# A helical minibinder for an Stc1 domain-containing protein

The binder covers a surface of an Stc1 domain-containing protein from Agaricomycotina made up of a short acidic and nonpolar helical stretch, neighbouring strand and loop residues, and a C-terminal tail bearing phenylalanines. Every structure and outcome here comes from computation, and nothing has been measured.

Target sequence: MAELSTSPTTSSSSIELNDALFCHHGREVCSDCQFDGREDNNLVFGFDPSPRDPLNVPDYSLNKEGKYNCKKHGSDTCNLCYNWKKQISKLNKEAKKSGRKDSGSNFF

Starting binder, 76 residues: SAEYRRELREIRRRVREYLRRKFILYLERNGLLESMSDEEIDREFERKLREQMPDRAERLIRRLVRRLERRWARAQ

Folding the sequences together gives this model.
Amino acid sequence: MAELSTSPTTSSSSIELNDALFCHHGREVCSDCQFDGREDNNLVFGFDPSPRDPLNVPDYSLNKEGKYNCKKHGSDTCNLCYNWKKQISKLNKEAKKSGRKDSGSNFF
Amino acid sequence: SAEYRRELREIRRRVREYLRRKFILYLERNGLLESMSDEEIDREFERKLREQMPDRAERLIRRLVRRLERRWARAQ
Repeated sequence: MAELSTSPTTSSSSIELNDALFCHHGREVCSDCQFDGREDNNLVFGFDPSPRDPLNVPDYSLNKEGKYNCKKHGSDTCNLCYNWKKQISKLNKEAKKSGRKDSGSNFF
Repeated sequence: SAEYRRELREIRRRVREYLRRKFILYLERNGLLESMSDEEIDREFERKLREQMPDRAERLIRRLVRRLERRWARAQ
């Protein structure tokens, strides 16, 4: 259906893993879903905008309570598997080193 | 509550500053930044935020508000 709604639950195509936003396939950037969560996740975790690569998402499973538990430790708030702040920091550094820039034509 | 209103003001400030930094990066990538004064940058940013992308700012605010409310619910 159209995504004109002000509801964030157009999220029939998105899920949250420990406060980070992903498509329902569990990817931060997904062309099949036409989804890119990097803006939201940079903001949520206190980073400036950056042309970083997408987060690496560990294997997870959906439990009976609707929570997404990491498979390694069985936690929906795992600070090892879902340490997004650490990953974003590393990915930002890598993007900066490579001189990467956004496409430049897209604003807002 | 006064605490909630204070947190909401901070969320709005964070979203606004984030979007302003995106706008400056856009200007830089398109070679426009060096031709604009700080005053012109601020004026153009305010215009675009108000007229072209109010829904984007509101979506980001709602996302941060949900996160705030989850933290407060846990503290209850």

Binder helix 1 lies against target Glu39, Leu43, Asp48 and Pro49, helix 2 meets the tail at target Phe108, and helix 3 faces target Glu16, Asp19, Asp40 and Val44. Each mutant is made from and compared with the baseline, the best design so far. All mutations are in the binder, and target residues are marked as such.

## Arginine in place of Lys22, lysine in place of Arg56

The mutant ranks about level with the baseline and is not kept. Arg22, on helix 1, retains lysine's packing, reaches target Phe107 and adds a salt bridge to target Glu39. Lys56, on helix 3, preserves the bridge to that same glutamate. Both swaps conserve charge, which may explain the tie.

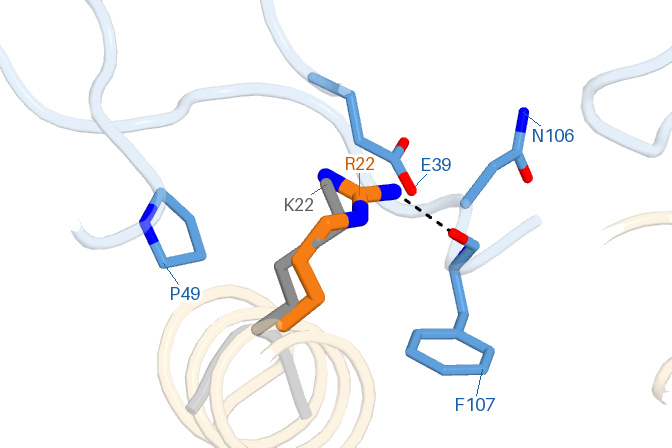
Arginine in place of Lys22 near target Glu39, Pro49 and Phe107, with the old side chain gray, the new one orange and target residues blue. The close-ups each come from a single predicted structure, whose polar contacts are dashed; the text follows the consensus of the predictions, so the two can differ.

## Leucine in place of Tyr18, aspartate in place of Arg70

This pair is predicted to weaken binding greatly. Tyr18, on helix 1, spans target Glu39, Asn42, Leu43, Asp48 and Pro49 and hydrogen-bonds to the Glu39 backbone, whereas leucine reaches only target Leu43. On helix 3, Asp70 gives up arginine's salt bridges to target Glu16 and Asp19. Either loss could be responsible.

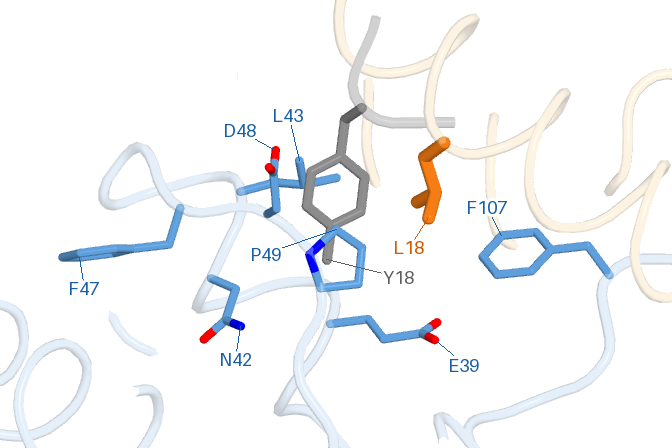
Leucine in place of Tyr18, among target Glu39, Asn42, Leu43 and Pro49.

## Alanine in place of Lys48, glutamate in place of Arg56

The calculation disfavors this mutant. Ala48, on helix 2, hardly reaches target Phe108, against which lysine rests. Glu56 touches target Phe107 but replaces a salt bridge with a negative charge beside target Glu39, a likely source of repulsion.

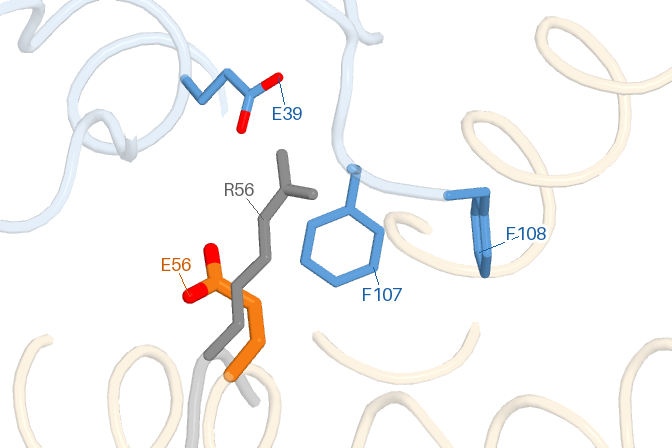
Glutamate in place of Arg56, near target Glu39 and Phe107.

## Alanine in place of Val15, valine in place of Leu49

By the model, this mutant is much less likely to bind. Position 15 only grazes target Leu43 before and after, and Val49 merely brushes target Phe107. These contacts do not explain the drop, though smaller side chains might loosen the binder's own packing.

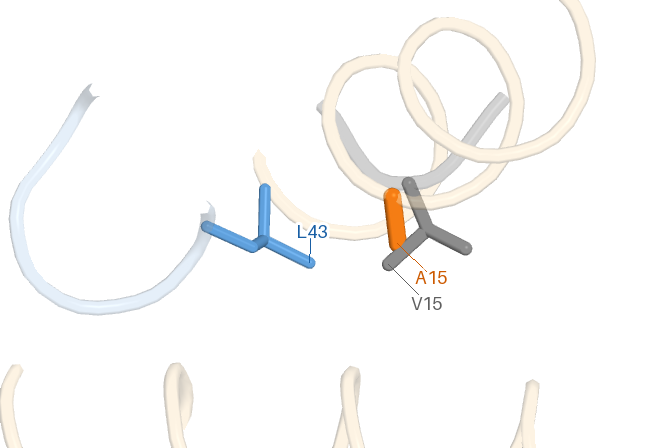
Alanine in place of Val15, beside target Leu43.

## Tyrosine in place of Arg21, tryptophan in place of Met53, lysine in place of Leu60

The mutant ranks far worse. Tyr21 still touches target Pro49 but lacks the salt bridge to target Asp48. Trp53, in a loop, covers target Phe107 and Phe108, while binder Tyr26 and Phe45 lose their respective contacts with those rings. Lys60 gains a bridge to target Asp40, but its charge beside nonpolar target Leu43 may be costly.

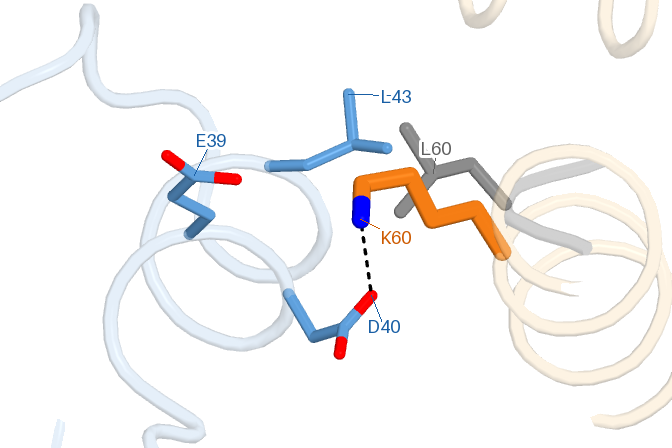
Lysine in place of Leu60, near target Asp40 and Leu43.

## Histidine in place of Lys22, glutamate in place of Met53

Binding is predicted to diminish. His22 stays against target Glu39 but trades target Pro49 for Ser105 and Phe107 of the tail. Glu53 still meets target Phe108, although a carboxylate probably suits that ring less well than methionine does.

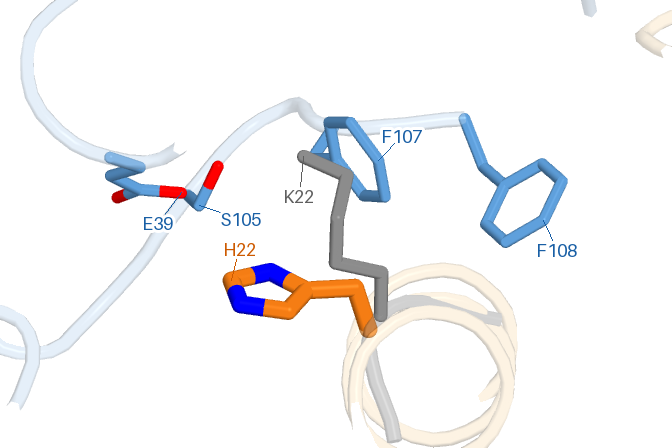
Histidine in place of Lys22 near target Glu39, Ser105 and Phe107, with the old binder laid onto the new pose.

## Lysine in place of Leu19, glutamine in place of Arg21, tyrosine in place of Arg62

The calculation strongly disfavors this combination. Gln21 loses arginine's packing on target Asp48 and Pro49, along with the salt bridge. Lys19 reaches target Phe108, but it puts a charge where a nonpolar leucine may support the fold. Position 62 has no lasting target contact either way.

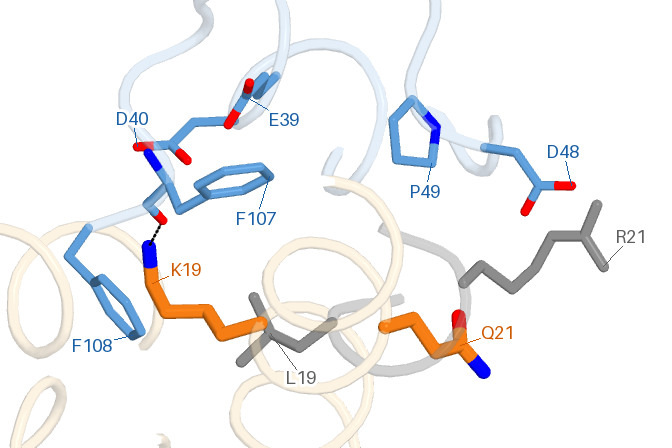
Lysine in place of Leu19 and glutamine in place of Arg21, near target Asp48, Pro49 and Phe108.

## Glutamate in place of Leu19, methionine in place of Phe23, alanine in place of Arg62

A large weakening of binding is predicted. Neither Glu19 nor Ala62 holds on to the target. Met23 newly touches target Phe108, but binder Tyr26, Phe45 and Met53 all lose their contacts with the tail's phenylalanines, suggesting that the nonpolar seat for the tail is disturbed.

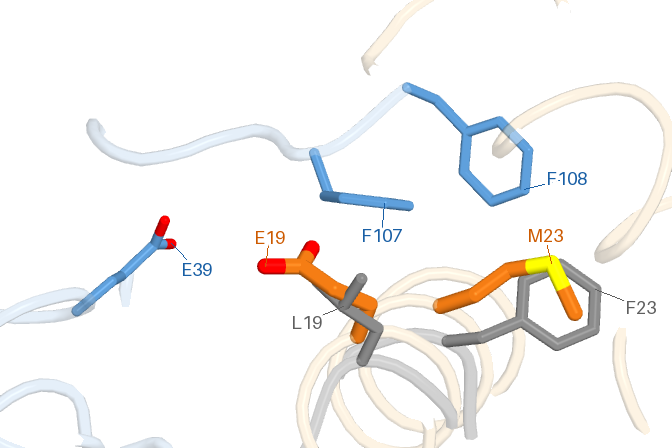
Methionine in place of Phe23 and glutamate in place of Leu19, near target Phe107 and Phe108.

## Asparagine in place of Tyr18, arginine in place of Tyr26

This pair ranks well below the baseline. Like leucine, Asn18 retains only target Leu43 from tyrosine's broad footprint. Arg26 shifts from target Ser105 and Phe107 to Phe108, which binder Phe45 no longer touches. Helix 1 loses both aromatic rings together, so their effects cannot be separated.

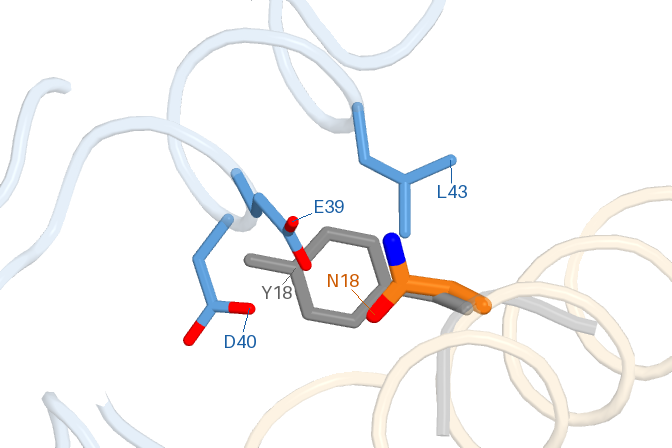
Asparagine in place of Tyr18 near target Glu39 and Leu43, with the old binder laid onto the new pose.

## Lysine in place of Tyr18, tyrosine in place of Arg63, asparagine in place of Arg67

The model finds this mutant far less likely to bind. Lys18 again keeps only target Leu43. On helix 3, Tyr63 lies against target Asp19, Val44 and Phe45 without arginine's bridges to target Glu16 and Asp40, and Asn67 lets go of target Asp19 and Val44. The binder shifts position, plausibly because both helices lose anchors.

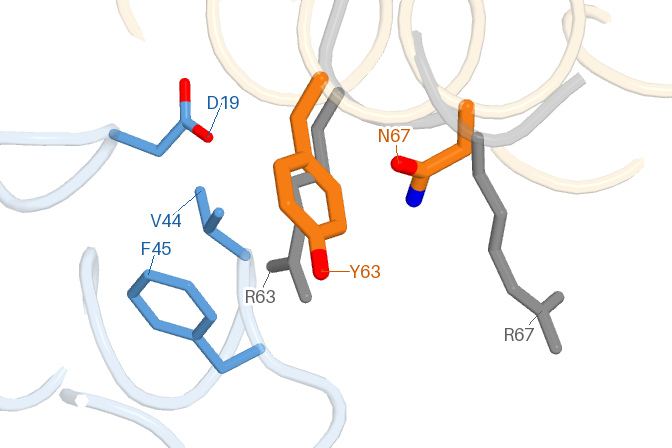
Tyrosine in place of Arg63 and asparagine in place of Arg67 near target Asp19 and Val44, with the old binder laid onto the new pose.

## Tryptophan in place of Tyr18, asparagine in place of Lys22, asparagine in place of Leu64

These mutations are predicted to diminish binding sharply. Trp18 keeps a broad footprint and hydrogen-bonds to the backbone of target Phe47, but misses target Asn42 and Asp48. Asn22 leaves target Glu39. Asn64 gives up leucine's packing on target Leu43 and Val44, a nonpolar patch that an amide probably covers poorly.

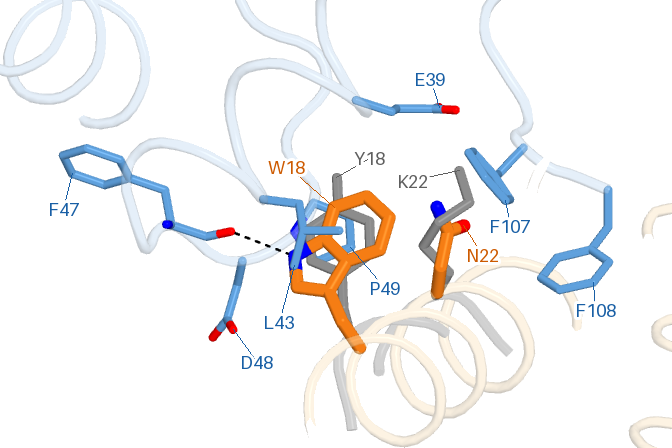
Tryptophan in place of Tyr18 and asparagine in place of Lys22, near target Glu39, Leu43, Phe47 and Pro49.

## Glutamate in place of Gln52, histidine in place of Arg56, tryptophan in place of Arg63

The calculation favors this mutant, which becomes the baseline. Trp63 gives up arginine's salt bridges but spreads over target Glu16, Leu21, Asp40 and Val44, hydrogen-bonding to the Asp40 backbone. His56 holds target Glu39 by a hydrogen bond instead of a salt bridge, and position 52 stays clear of the target. The indole's wider packing may help, but no mutant isolates it.

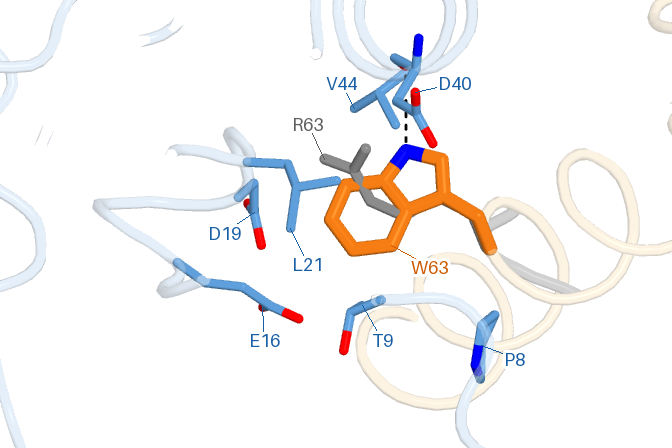
Tryptophan in place of Arg63, among target Glu16, Leu21, Asp40 and Val44.

## Lysine in place of Arg14, isoleucine in place of Leu19, lysine in place of Glu52

The result ranks far worse than the new baseline. Lys14, on helix 1, lacks arginine's hydrogen bond to the backbone of target Leu43, perhaps because it is shorter. Ile19 touches target Phe107, and Lys52 makes no stable contact. Binder Trp63 also loses its backbone hydrogen bond to target Asp40.

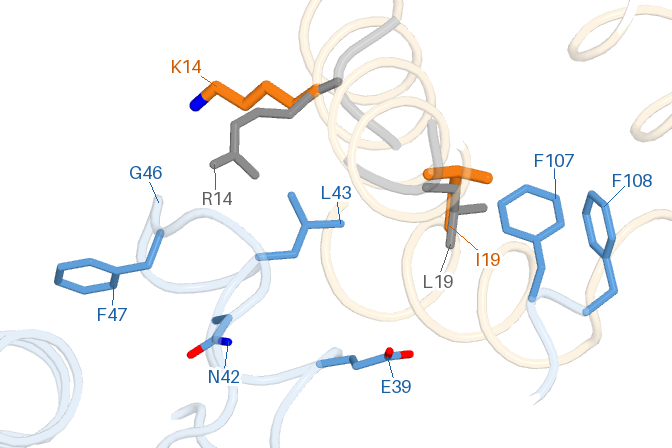
Lysine in place of Arg14 and isoleucine in place of Leu19, near target Leu43 and Phe107.

## Isoleucine in place of Phe23, histidine in place of Trp63

Predicted binding is essentially unchanged, and the baseline stands. Phe23 touches target Phe108 in this baseline, while Ile23 does not. The binder shifts, and His63 keeps target Leu21 and Asp40, hydrogen-bonding to the latter. A smaller ring that can donate a hydrogen bond appears adequate here.

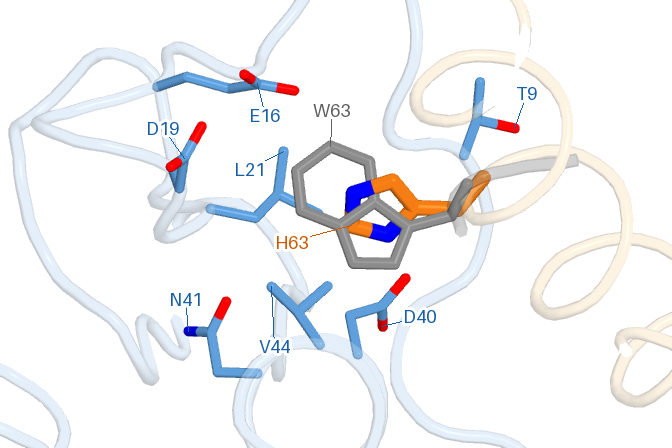
Histidine in place of Trp63, near target Leu21 and Asp40.

## Alanine in place of Glu34, tyrosine in place of Arg67

This pair is predicted to strengthen binding and is carried forward as the baseline. Tyr67 preserves the packing on target Asp19 and Val44 that asparagine lacked. It cannot form arginine's salt bridge, but binder Arg70 regains its own bridge to target Asp19, so the charge still finds a partner. Loop position 34 is out of contact, though an indirect contribution remains possible.

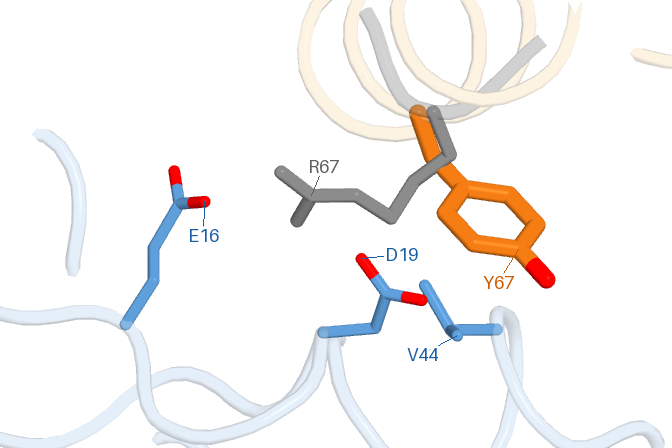
Tyrosine in place of Arg67, near target Asp19 and Val44.

## Serine in place of Phe23, glutamate in place of Lys48

The mutant is heavily disfavored by the calculation. Both positions lose target Phe108, as do binder Tyr26 and Phe45. Since Ile23 loses its contact with no evident penalty, the wider breakup of this cluster is the likelier cause.

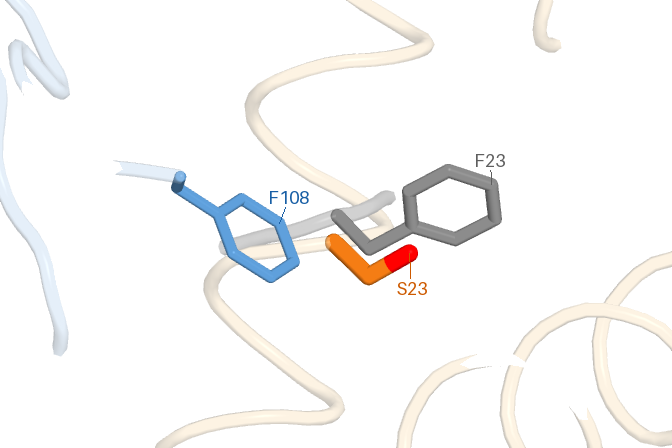
Serine in place of Phe23, beside target Phe108.

## Threonine in place of Leu19, tryptophan in place of Arg29

The model makes binding much less likely. Trp29, on helix 1, extends arginine's contact with target Lys101 to target Pro51 and Asp102. Thr19 touches target Phe108, but binder Tyr26 and Phe45 lose it. Every mutant lacking Leu19 fares badly, hinting at a structural role, although each carries other mutations.

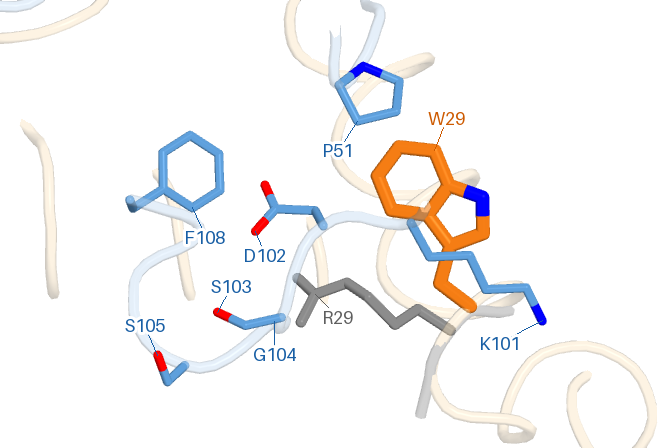
Tryptophan in place of Arg29, near target Pro51, Lys101 and Asp102.

## The final design

The overall best carries Ala34, Glu52, His56, Trp63 and Tyr67. It ranks far better than the start, and its interface is predicted with confidence.

Final sequence: SAEYRRELREIRRRVREYLRRKFILYLERNGLLASMSDEEIDREFERKLREEMPDHAERLIRWLVRYLERRWARAQ

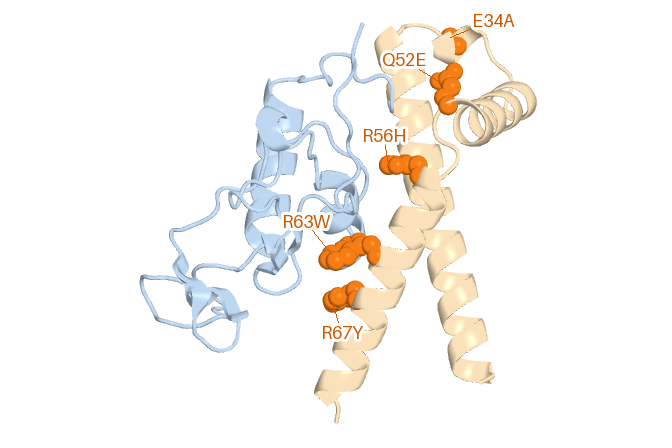
The final complex, with the target pale blue, the binder pale orange and side chains that differ from the start as orange spheres.

## What the target wants

Mutations always come in groups, so these preferences are inferred. On helix 1, the predictions favor tyrosine at 18 across target Glu39 to Pro49, arginine at 14 for the target Leu43 backbone, arginine at 21 for target Asp48, and lysine or arginine at 22. Around the tail's phenylalanines, they favor keeping binder Phe23, Tyr26, Phe45, Lys48 and Met53 together.

On helix 3, they favor leucines at 60 and 64 over target Leu43, tryptophan or histidine at 63, and tyrosine at 67 against target Val44. Position 56 suits a hydrogen-bond donor for target Glu39, while arginines at 59, 66, 70 and 74 pair with the surrounding acids.

The predictions argue against acidic side chains facing target carboxylates, polar replacements for the leucines, and shrinking or replacing Val15, Leu19 and Leu49, which may matter more to the fold than their sparse target contacts suggest.